# A nanobody against an HPr family phosphocarrier protein

The surface this nanobody covers on its target, an HPr family phosphocarrier protein, is a short helix rich in methionine and leucine, with a loop and an acidic strand residue beside it. Every structure here is modeled, and every statement about binding is a prediction from those models, not a measurement.

Target sequence: MGILNSKTNSNSDPEDPNSNKVVREFVVGNKLGLHARPAAMFVRIANRYNSEIWVEKDGEEINGKSIMGLMLLAAGCGSRLKVTAIGPDARDAVGDLQELISRKFDEE

Starting nanobody, the first working design: EVQLVESGGGLVQAGESLRLSCAASGSTPGILVMGWYRQPPGKQREGVAAISSEGHAEYAESVKGRFAISKANAKNTVYLQMNSLRPEDTAVYYCKVVQGSDGYWGQGTQVTVSS

Folding the sequences together gives this model.
């Protein structure tokens, strides 16, 4: 998956419990932010799922399955990220990504 | 602070090649990733290619096999070799560099491909 695949146009409402679209906001909590190691950890988890995963910071959106896309966001400590997952396993994907981010990518 | 200067854009015919350059100057240690985006007429800006400090490259599906990203570390310069150009490659091309947690954009360079 390259950094630039087009986002699927979804008619699903992310607030609908029957939707296969899940949207969640997170705050980057580790001191060094979303550098190569956390980006790789994020992508490793994201690649377990069939859902599309998109990450947005400050109006810039990238493919959450692209390490270099994530690094291109320049997301330092305190950055707000909006993660959108679209697909049948979207809730599980966001749940695992939430756990990773809540652990600060296993970094200070 | 990093300053970026793009160059190499221009008018070419379909099937020809161009090479874009993006030179980073200023306080450049710590650059993590460099990339190219483009904005076609009337469309949203889209990513084209990226290269990590370790030399790993990624490409948009529409340009795989035709475009090649590379870098010259000693010059803090990233290049985009664009081969087999098509009219749909017409766009303003932008360089982006990430240093630490900071992102910097170039001003853009126009590429126009005529048939």
């Amino acid at each position: 998956m390259g950094i630039l695949n087009s986002k699927t146009n979804s008619n699903s409402d992310p607030e609908d419990p029957n939707s296969n679209k899940v949207v969640r906001e997170f705050v980057v909590g580790n001191k060094l932010g979303l550098h190569a190691r956390p980006a790789a950890m994020f992508v490793r988890i994201a690649n377990r799922y069939n859902s599309e995963i998109w990450v947005e910071k400050d109006g810039e959106e990238i493919n959450g399955k692209s390490i270099m896309g994530l690094m291109l966001l320049a997301a330092g400590c305190g950055s707000r990220l909006k993660v959108t997952a679209i697909g049948p396993d979207a809730r599980d994907a966001v749940g695992d990504l939430q756990e990773l981010i809540s652990r600060k990518f296993d970094e200070e | 602070e990093v300053q970026l200067v793009e160059s190499g854009g221009g008018l070419v015919q379909a099937g020809e090649s161009l090479r874009l350059s993006c030179a980073a100057s200023g306080s450049t240690p710590g650059i993590l990733v460099m990339g190219w985006y483009r904005q076609p007429p009337g469309k949203q800006r889209e990513g084209v290619a990226a290269i990590s400090s370790e030399g790993h490259a990624e490409y948009a599906e529409s340009v795989k096999g035709r475009f090649a990203i590379s870098k010259a570390n000693a010059k803090n310069t990233v290049y985009l070799q664009m081969n087999s150009l098509r009219p749909e490659d017409t766009a303003v091309y932008y360089c982006k560099v990430v240093q630490g947690s900071d992102g910097y954009w170039g001003q853009g360079t126009q590429v126009t491909v005529s048939s």

Residues are numbered sequentially along each chain, not by an antibody scheme. At the start, binder Leu32, Val33, Tyr37, Ala50, Ser52 and Val98 lie against the patch formed by target Met68, Met71 and Leu72. Binder Glu58 hydrogen-bonds to target Ser66, while binder Tyr37 and Lys96 make a hydrogen bond and a salt bridge, respectively, with target Glu60.

## Ala50Tyr/Asp102Glu

What does an aromatic ring in CDR2 do alongside a longer acid in CDR3?

Result: The mutant is about as likely to bind as the working design, by the model, and is not kept. Ala50 rests on target Met68, and tyrosine also reaches Gly69 and Leu72. However, binder Val98 loses target Ala74, which may offset that gain. Either acid at 102 only grazes Ala74.

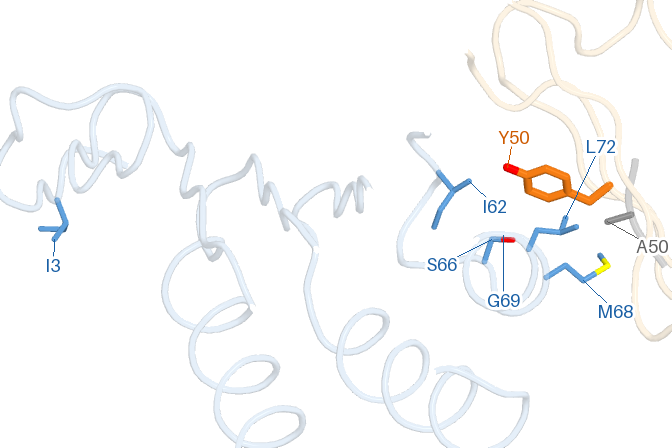
Ala50Tyr near target Met68, Gly69 and Leu72, with the old side chain gray, the new one orange and target residues blue. Only one of the repeated predictions is pictured each time, with dashes for its possible hydrogen bonds; only those that persist from model to model count as bonds in the text.

## Pro29Ala/Leu32Ser

How do two smaller side chains in CDR1 fare?

Result: The mutant is expected to be a stronger binder and becomes the working design. Neither residue at 29 has a steady contact, and serine only brushes the target Met71 that Leu32 leaned on. The contacts do not explain the gain; the loop may settle more easily without proline or leucine.

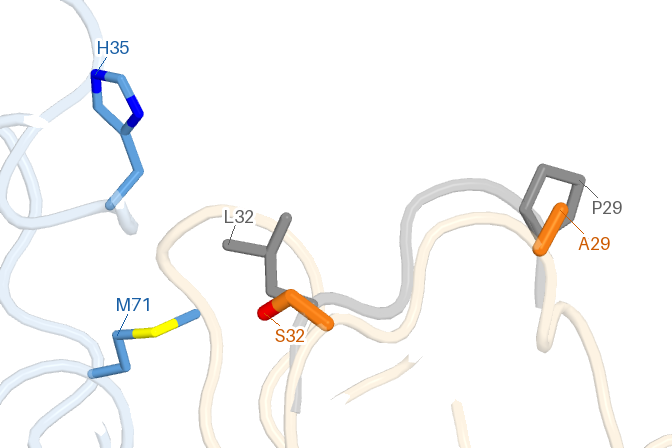
Pro29Ala/Leu32Ser with target His35 and Met71.

## His56Tyr/Ala57Thr

What follows from changing two neighbors in CDR2?

Result: By the model, this mutant is more likely to bind, and both mutations carry forward. His56 hardly reaches target Met68, whereas tyrosine settles against it. Position 57 stays at the margin of that methionine. Aromatic rings pair well with methionine, so Tyr56 is a plausible contributor, though it is not tested alone.

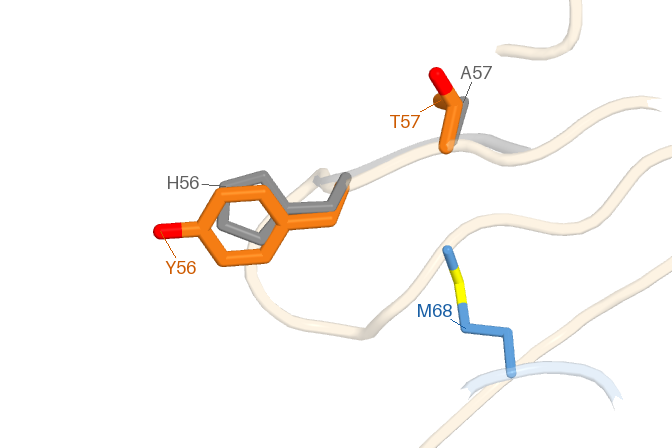
His56Tyr/Ala57Thr beside target Met68.

## Ala50Val/Ser52Leu

What happens when two small CDR2 residues become branched and hydrophobic?

Result: A much weaker binder is expected, and the working design stands. Ala50 sits on target Met68 and Ser52 now just skims it, but the mutant cannot be placed reliably on the target. Crowding around that methionine is one possible cause.

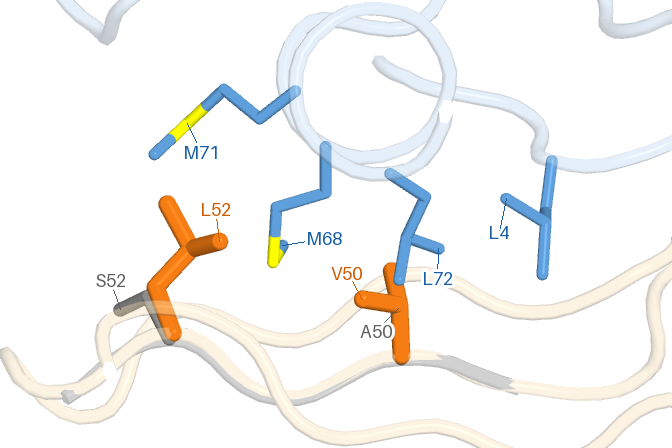
Ala50Val/Ser52Leu laid onto the earlier design's pose, near target Met68, Met71 and Leu72.

## Tyr56Met/Asp102Glu

How does methionine in place of the CDR2 tyrosine fare, paired with glutamate in CDR3?

Result: The predicted likelihood of binding is essentially unchanged, so the working design stays. The pose shifts, and Met56 only grazes the target Met68 that tyrosine lay against. Position 102 remains at the fringe of target Ala74. The ring's contact therefore seems dispensable in this combination.

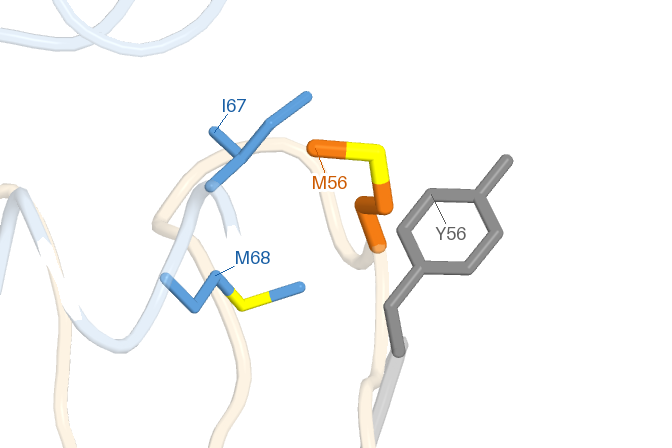
Tyr56Met with target Ile67 and Met68.

## Glu58His/Val98Met

What comes of histidine in CDR2 and methionine in CDR3?

Result: This mutant is far less likely to bind, by the model, and is dropped. Glu58 hydrogen-bonds to target Ser66 and lies against Met68, while Val98 covers target Leu72 and Ala74. With both replaced, no dependable pose emerges. Losing the carboxylate, losing the compact valine, or both could be responsible.

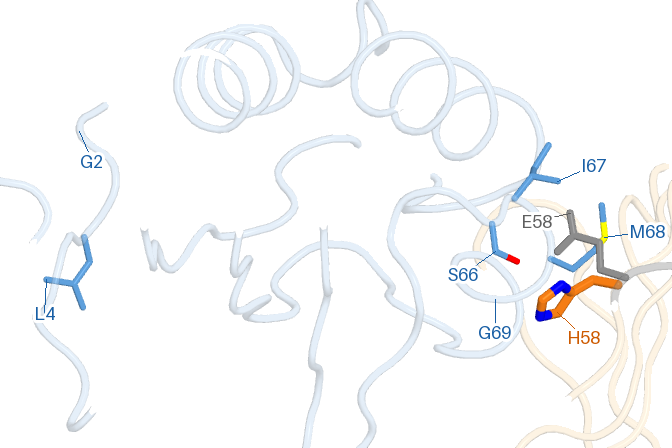
Glu58His near target Ser66, Ile67, Met68 and Gly69.

## Gly35Leu/Ser52Lys

What do longer side chains at these CDR1 and CDR2 positions bring?

Result: The mutant is expected to be a much weaker binder and is set aside. Gly35 lies just within reach of target Leu72, and Ser52 of Met68. The model finds no convincing arrangement for the mutant. Both sites may lack room, and lysine would also put a charge beside a nonpolar patch.

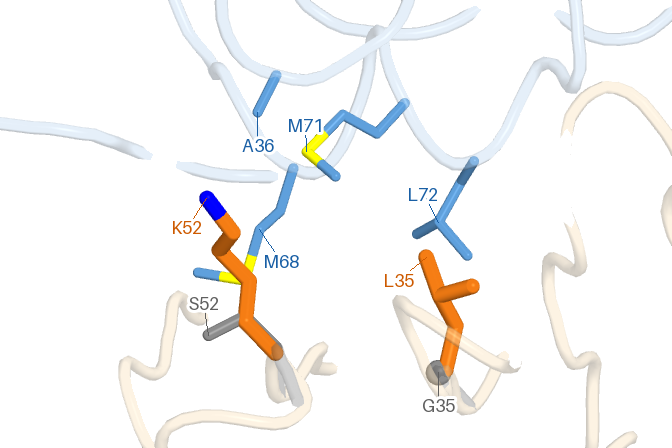
Gly35Leu/Ser52Lys laid onto the earlier design's pose, near target Met68, Met71 and Leu72.

## Glu58Met/Gly103Ile

How does the design respond to a new hydrophobic residue in both CDR2 and CDR3?

Result: Binding becomes far less likely, by the model, and neither mutation is kept. Met58 lies against target Ile67, Met68 and Met71 but gives up the hydrogen bond to Ser66. Ile103 presses on target Ala74, which glycine scarcely met, and binder Tyr37 stops resting on target Glu60. The added nonpolar contact may not repay the lost polar partner or glycine's flexibility.

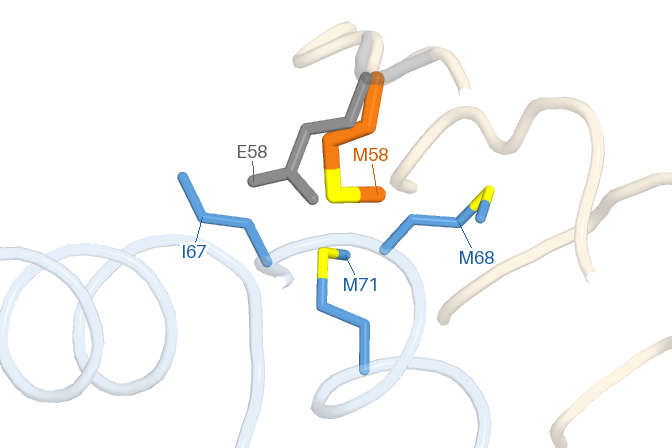
Glu58Met with target Ile67, Met68 and Met71, the old binder laid onto the new pose.

## Thr57Ile/Tyr59His

What is the effect of isoleucine and histidine toward the end of CDR2?

Result: The prediction is for a weaker binder, so the working design is retained. Isoleucine, like threonine, only brushes target Met68. Tyr59 has a faint contact with target Ile3, which histidine does not sustain. Such small contact changes explain little, and the tyrosine may instead support the nanobody's own structure.

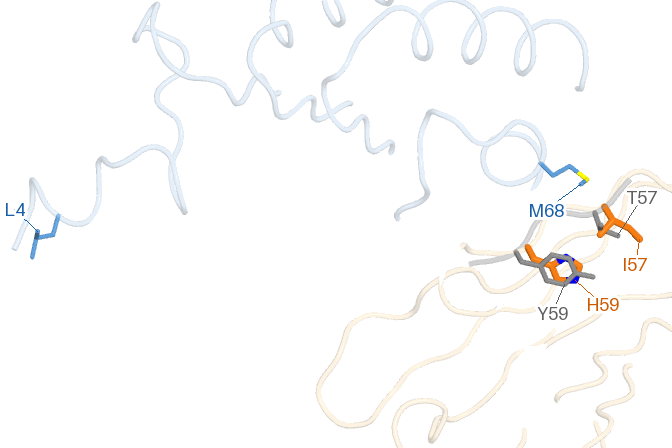
Thr57Ile/Tyr59His with target Leu4 and Met68.

## Tyr59Ser/Asp102Glu

What about serine at CDR2 position 59, together with glutamate in CDR3?

Result: The mutant is less likely to bind, by the model, and is not adopted. Serine loses the light touch on target Ile3, and position 102 still just skims target Ala74. Asp102Glu also appears in two neutral mutants, while both replacements of Tyr59 accompany a decline, so suspicion falls on losing the tyrosine.

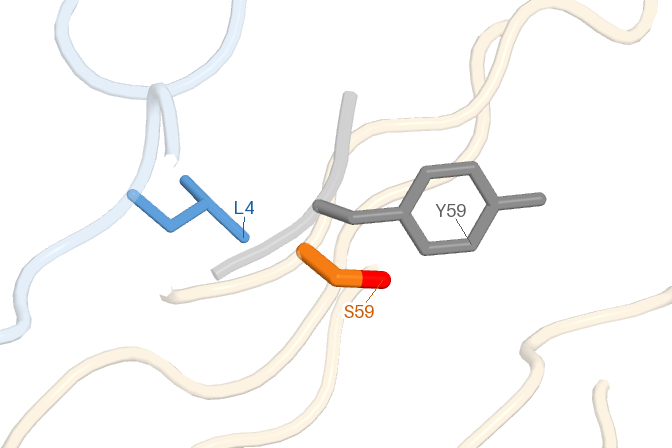
Tyr59Ser with target Leu4.

## Val33Trp/Ile51Pro

How does tryptophan in CDR1 combine with proline in CDR2?

Result: A weaker binder is expected, and the mutations are left behind. Val33 spans target Met68, Met71 and Leu72. The mutant docks differently, with Trp33 on target Ala36, Ile67 and Met71, and position 51 grazing Ile67 instead of Met68. The large ring may displace the binder, and proline may distort its strand.

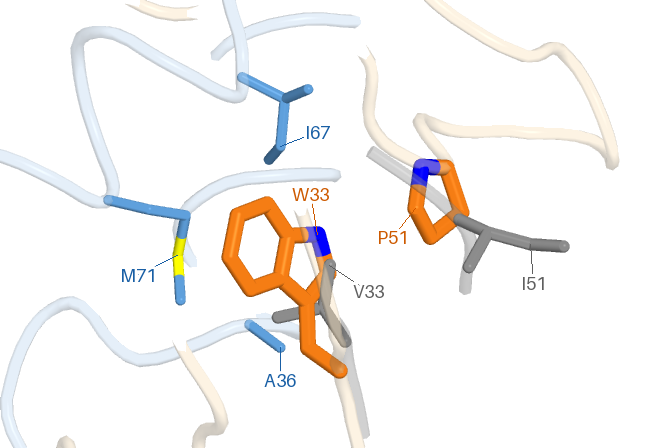
Val33Trp/Ile51Pro with target Ala36, Ile67 and Met71, the old binder laid onto the new pose.

## Val98Glu/Ser101Leu

What happens when CDR3 gains an acid and a leucine?

Result: The model rates this mutant far less likely to bind, leaving the working design in place. Val98 lies on target Leu72 and Ala74, while Ser101 lightly touches target Leu32, Ala74 and Gly76. No reliable pose is found after the change. A carboxylate is probably ill suited to valine's nonpolar site, and leucine may crowd the target's loop.

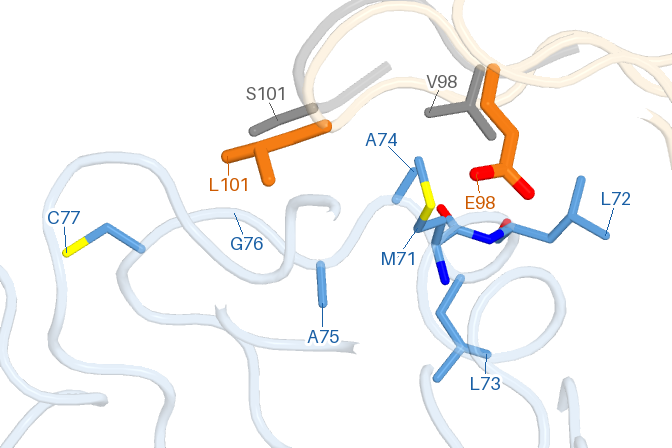
Val98Glu/Ser101Leu laid onto the earlier design's pose, near target Leu72, Ala74 and Gly76.

## Ala50Met/Ser101Val

How do methionine in CDR2 and valine in CDR3 perform together?

Result: The mutant is expected to be a far weaker binder and is discarded. The pose shifts, with Met50 adding target Leu72 to alanine's contact with Met68. Val101 presses on target Gly76 in place of serine's light touches. Since position 50 takes tyrosine in a neutral mutant, size there is an unlikely explanation, and the branched valine is more suspect.

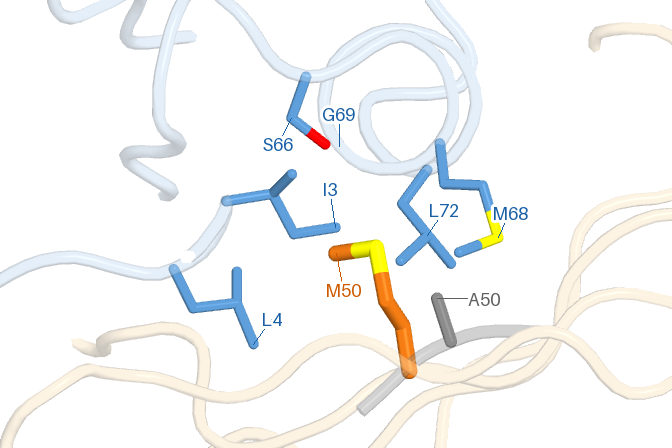
Ala50Met near target Met68, Gly69 and Leu72.

## Ser52Leu/Ser101Leu

What if a serine in CDR2 and another in CDR3 both become leucine?

Result: By the model, binding is much less likely, and both serines stay. Where the serines made only glancing contacts, Leu52 lies on target Met68 and Met71, and Leu101 on Gly76. Binder Val33 loses target Met68, suggesting that the added bulk disturbs existing packing.

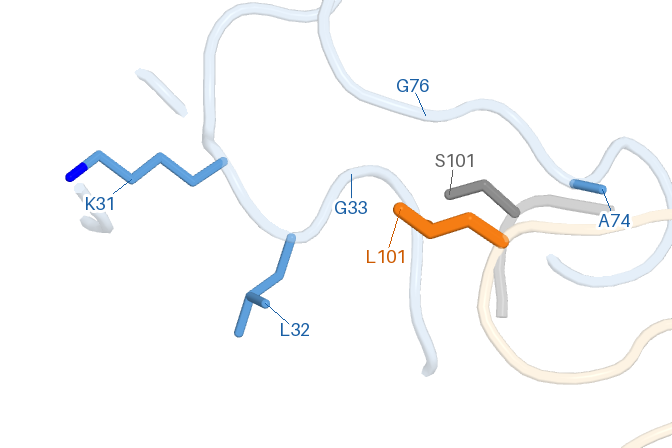
Ser101Leu near target Leu32, Ala74 and Gly76.

## Val33Phe/Ser101Phe

What does phenylalanine do when placed in both CDR1 and CDR3?

Result: Expected binding is far weaker, and the working design is unchanged. Val33 fits against target Met68, Met71 and Leu72, and Ser101 skirts the target's loop, but the mutant has no trustworthy pose. Either ring could be too large, in keeping with the other bulky replacements at these positions.

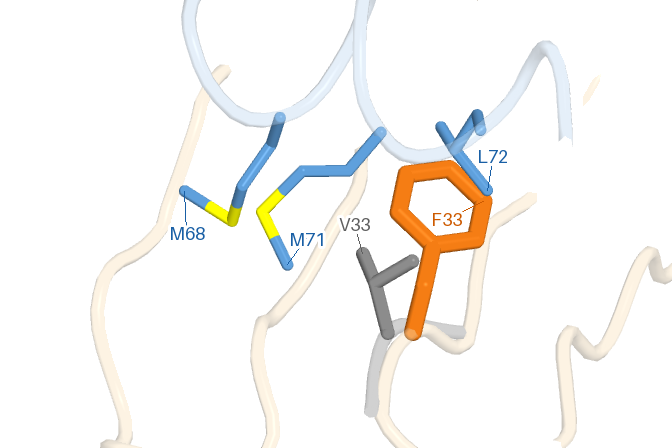
Val33Phe laid onto the earlier design's pose, near target Met68, Met71 and Leu72.

## Ala50Leu/Ser101Ala

How does leucine in CDR2 fare with alanine in CDR3?

Result: This mutant is expected to be a stronger binder and becomes the working design. The pose shifts, and Leu50 covers target Met68, Met71 and Leu72, where alanine met only Met68. Ala101 trades serine's faint loop contacts for a backbone hydrogen bond to target Lys57. Binder Tyr56 gains target Ala36 and Met71, and binder Glu58 gains Ile67. In exchange, binder Val33 leaves both methionines and Tyr37 loses its hydrogen bond to target Glu60. Leucine may fill the hydrophobic patch while alanine lets CDR3 sit close, but their effects cannot be separated.

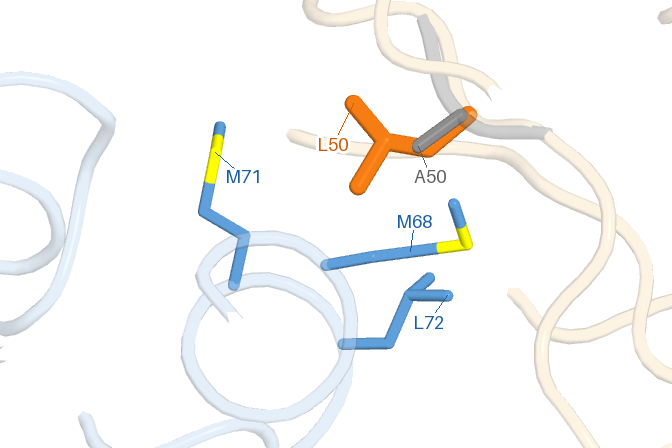
Ala50Leu with target Met68, Met71 and Leu72, the old binder laid onto the new pose.

## The design with Pro29Ala/Leu32Ser/Ala50Leu/His56Tyr/Ala57Thr/Ser101Ala

This is the best design overall. It is far more likely to bind than the starting nanobody, by the model, and its interface is predicted with confidence.

Final sequence: EVQLVESGGGLVQAGESLRLSCAASGSTAGISVMGWYRQPPGKQREGVALISSEGYTEYAESVKGRFAISKANAKNTVYLQMNSLRPEDTAVYYCKVVQGADGYWGQGTQVTVSS

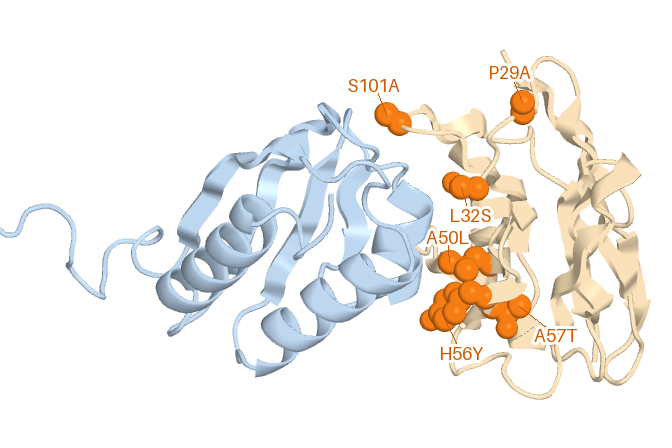
The whole final complex, with the target pale blue, the binder pale orange and side chains that differ from the start as orange spheres.

## What does this target want from a binder?

The predictions favor closely fitted nonpolar cover for target Met68, Met71 and Leu72. Binder Leu50 spans all three, Val33, Tyr37 and Val98 surround Leu72, and Val98 also meets Ala74. At the edge, binder Tyr56 rests on target Ala36 and Met71, although methionine at 56 appears tolerable in an earlier pose.

Polar contacts complete the modeled interface. The long, positive Lys96 of the binder forms a salt bridge with target Glu60 and a hydrogen bond to the Leu72 backbone, though it is never varied. A small residue at binder position 101 accompanies the backbone bond to target Lys57. The predictions also favor keeping binder Glu58, which ends up against target Ile67, and Tyr59.

They disfavor aromatic rings at binder position 33, long side chains at 52, anything larger than serine at 101, and methionine or glutamate in place of Val98. Because all mutations come in pairs, these preferences are inferences. Extra hydrophobic contact alone is a poor guide, since several mutants gain it and are still predicted to bind more weakly.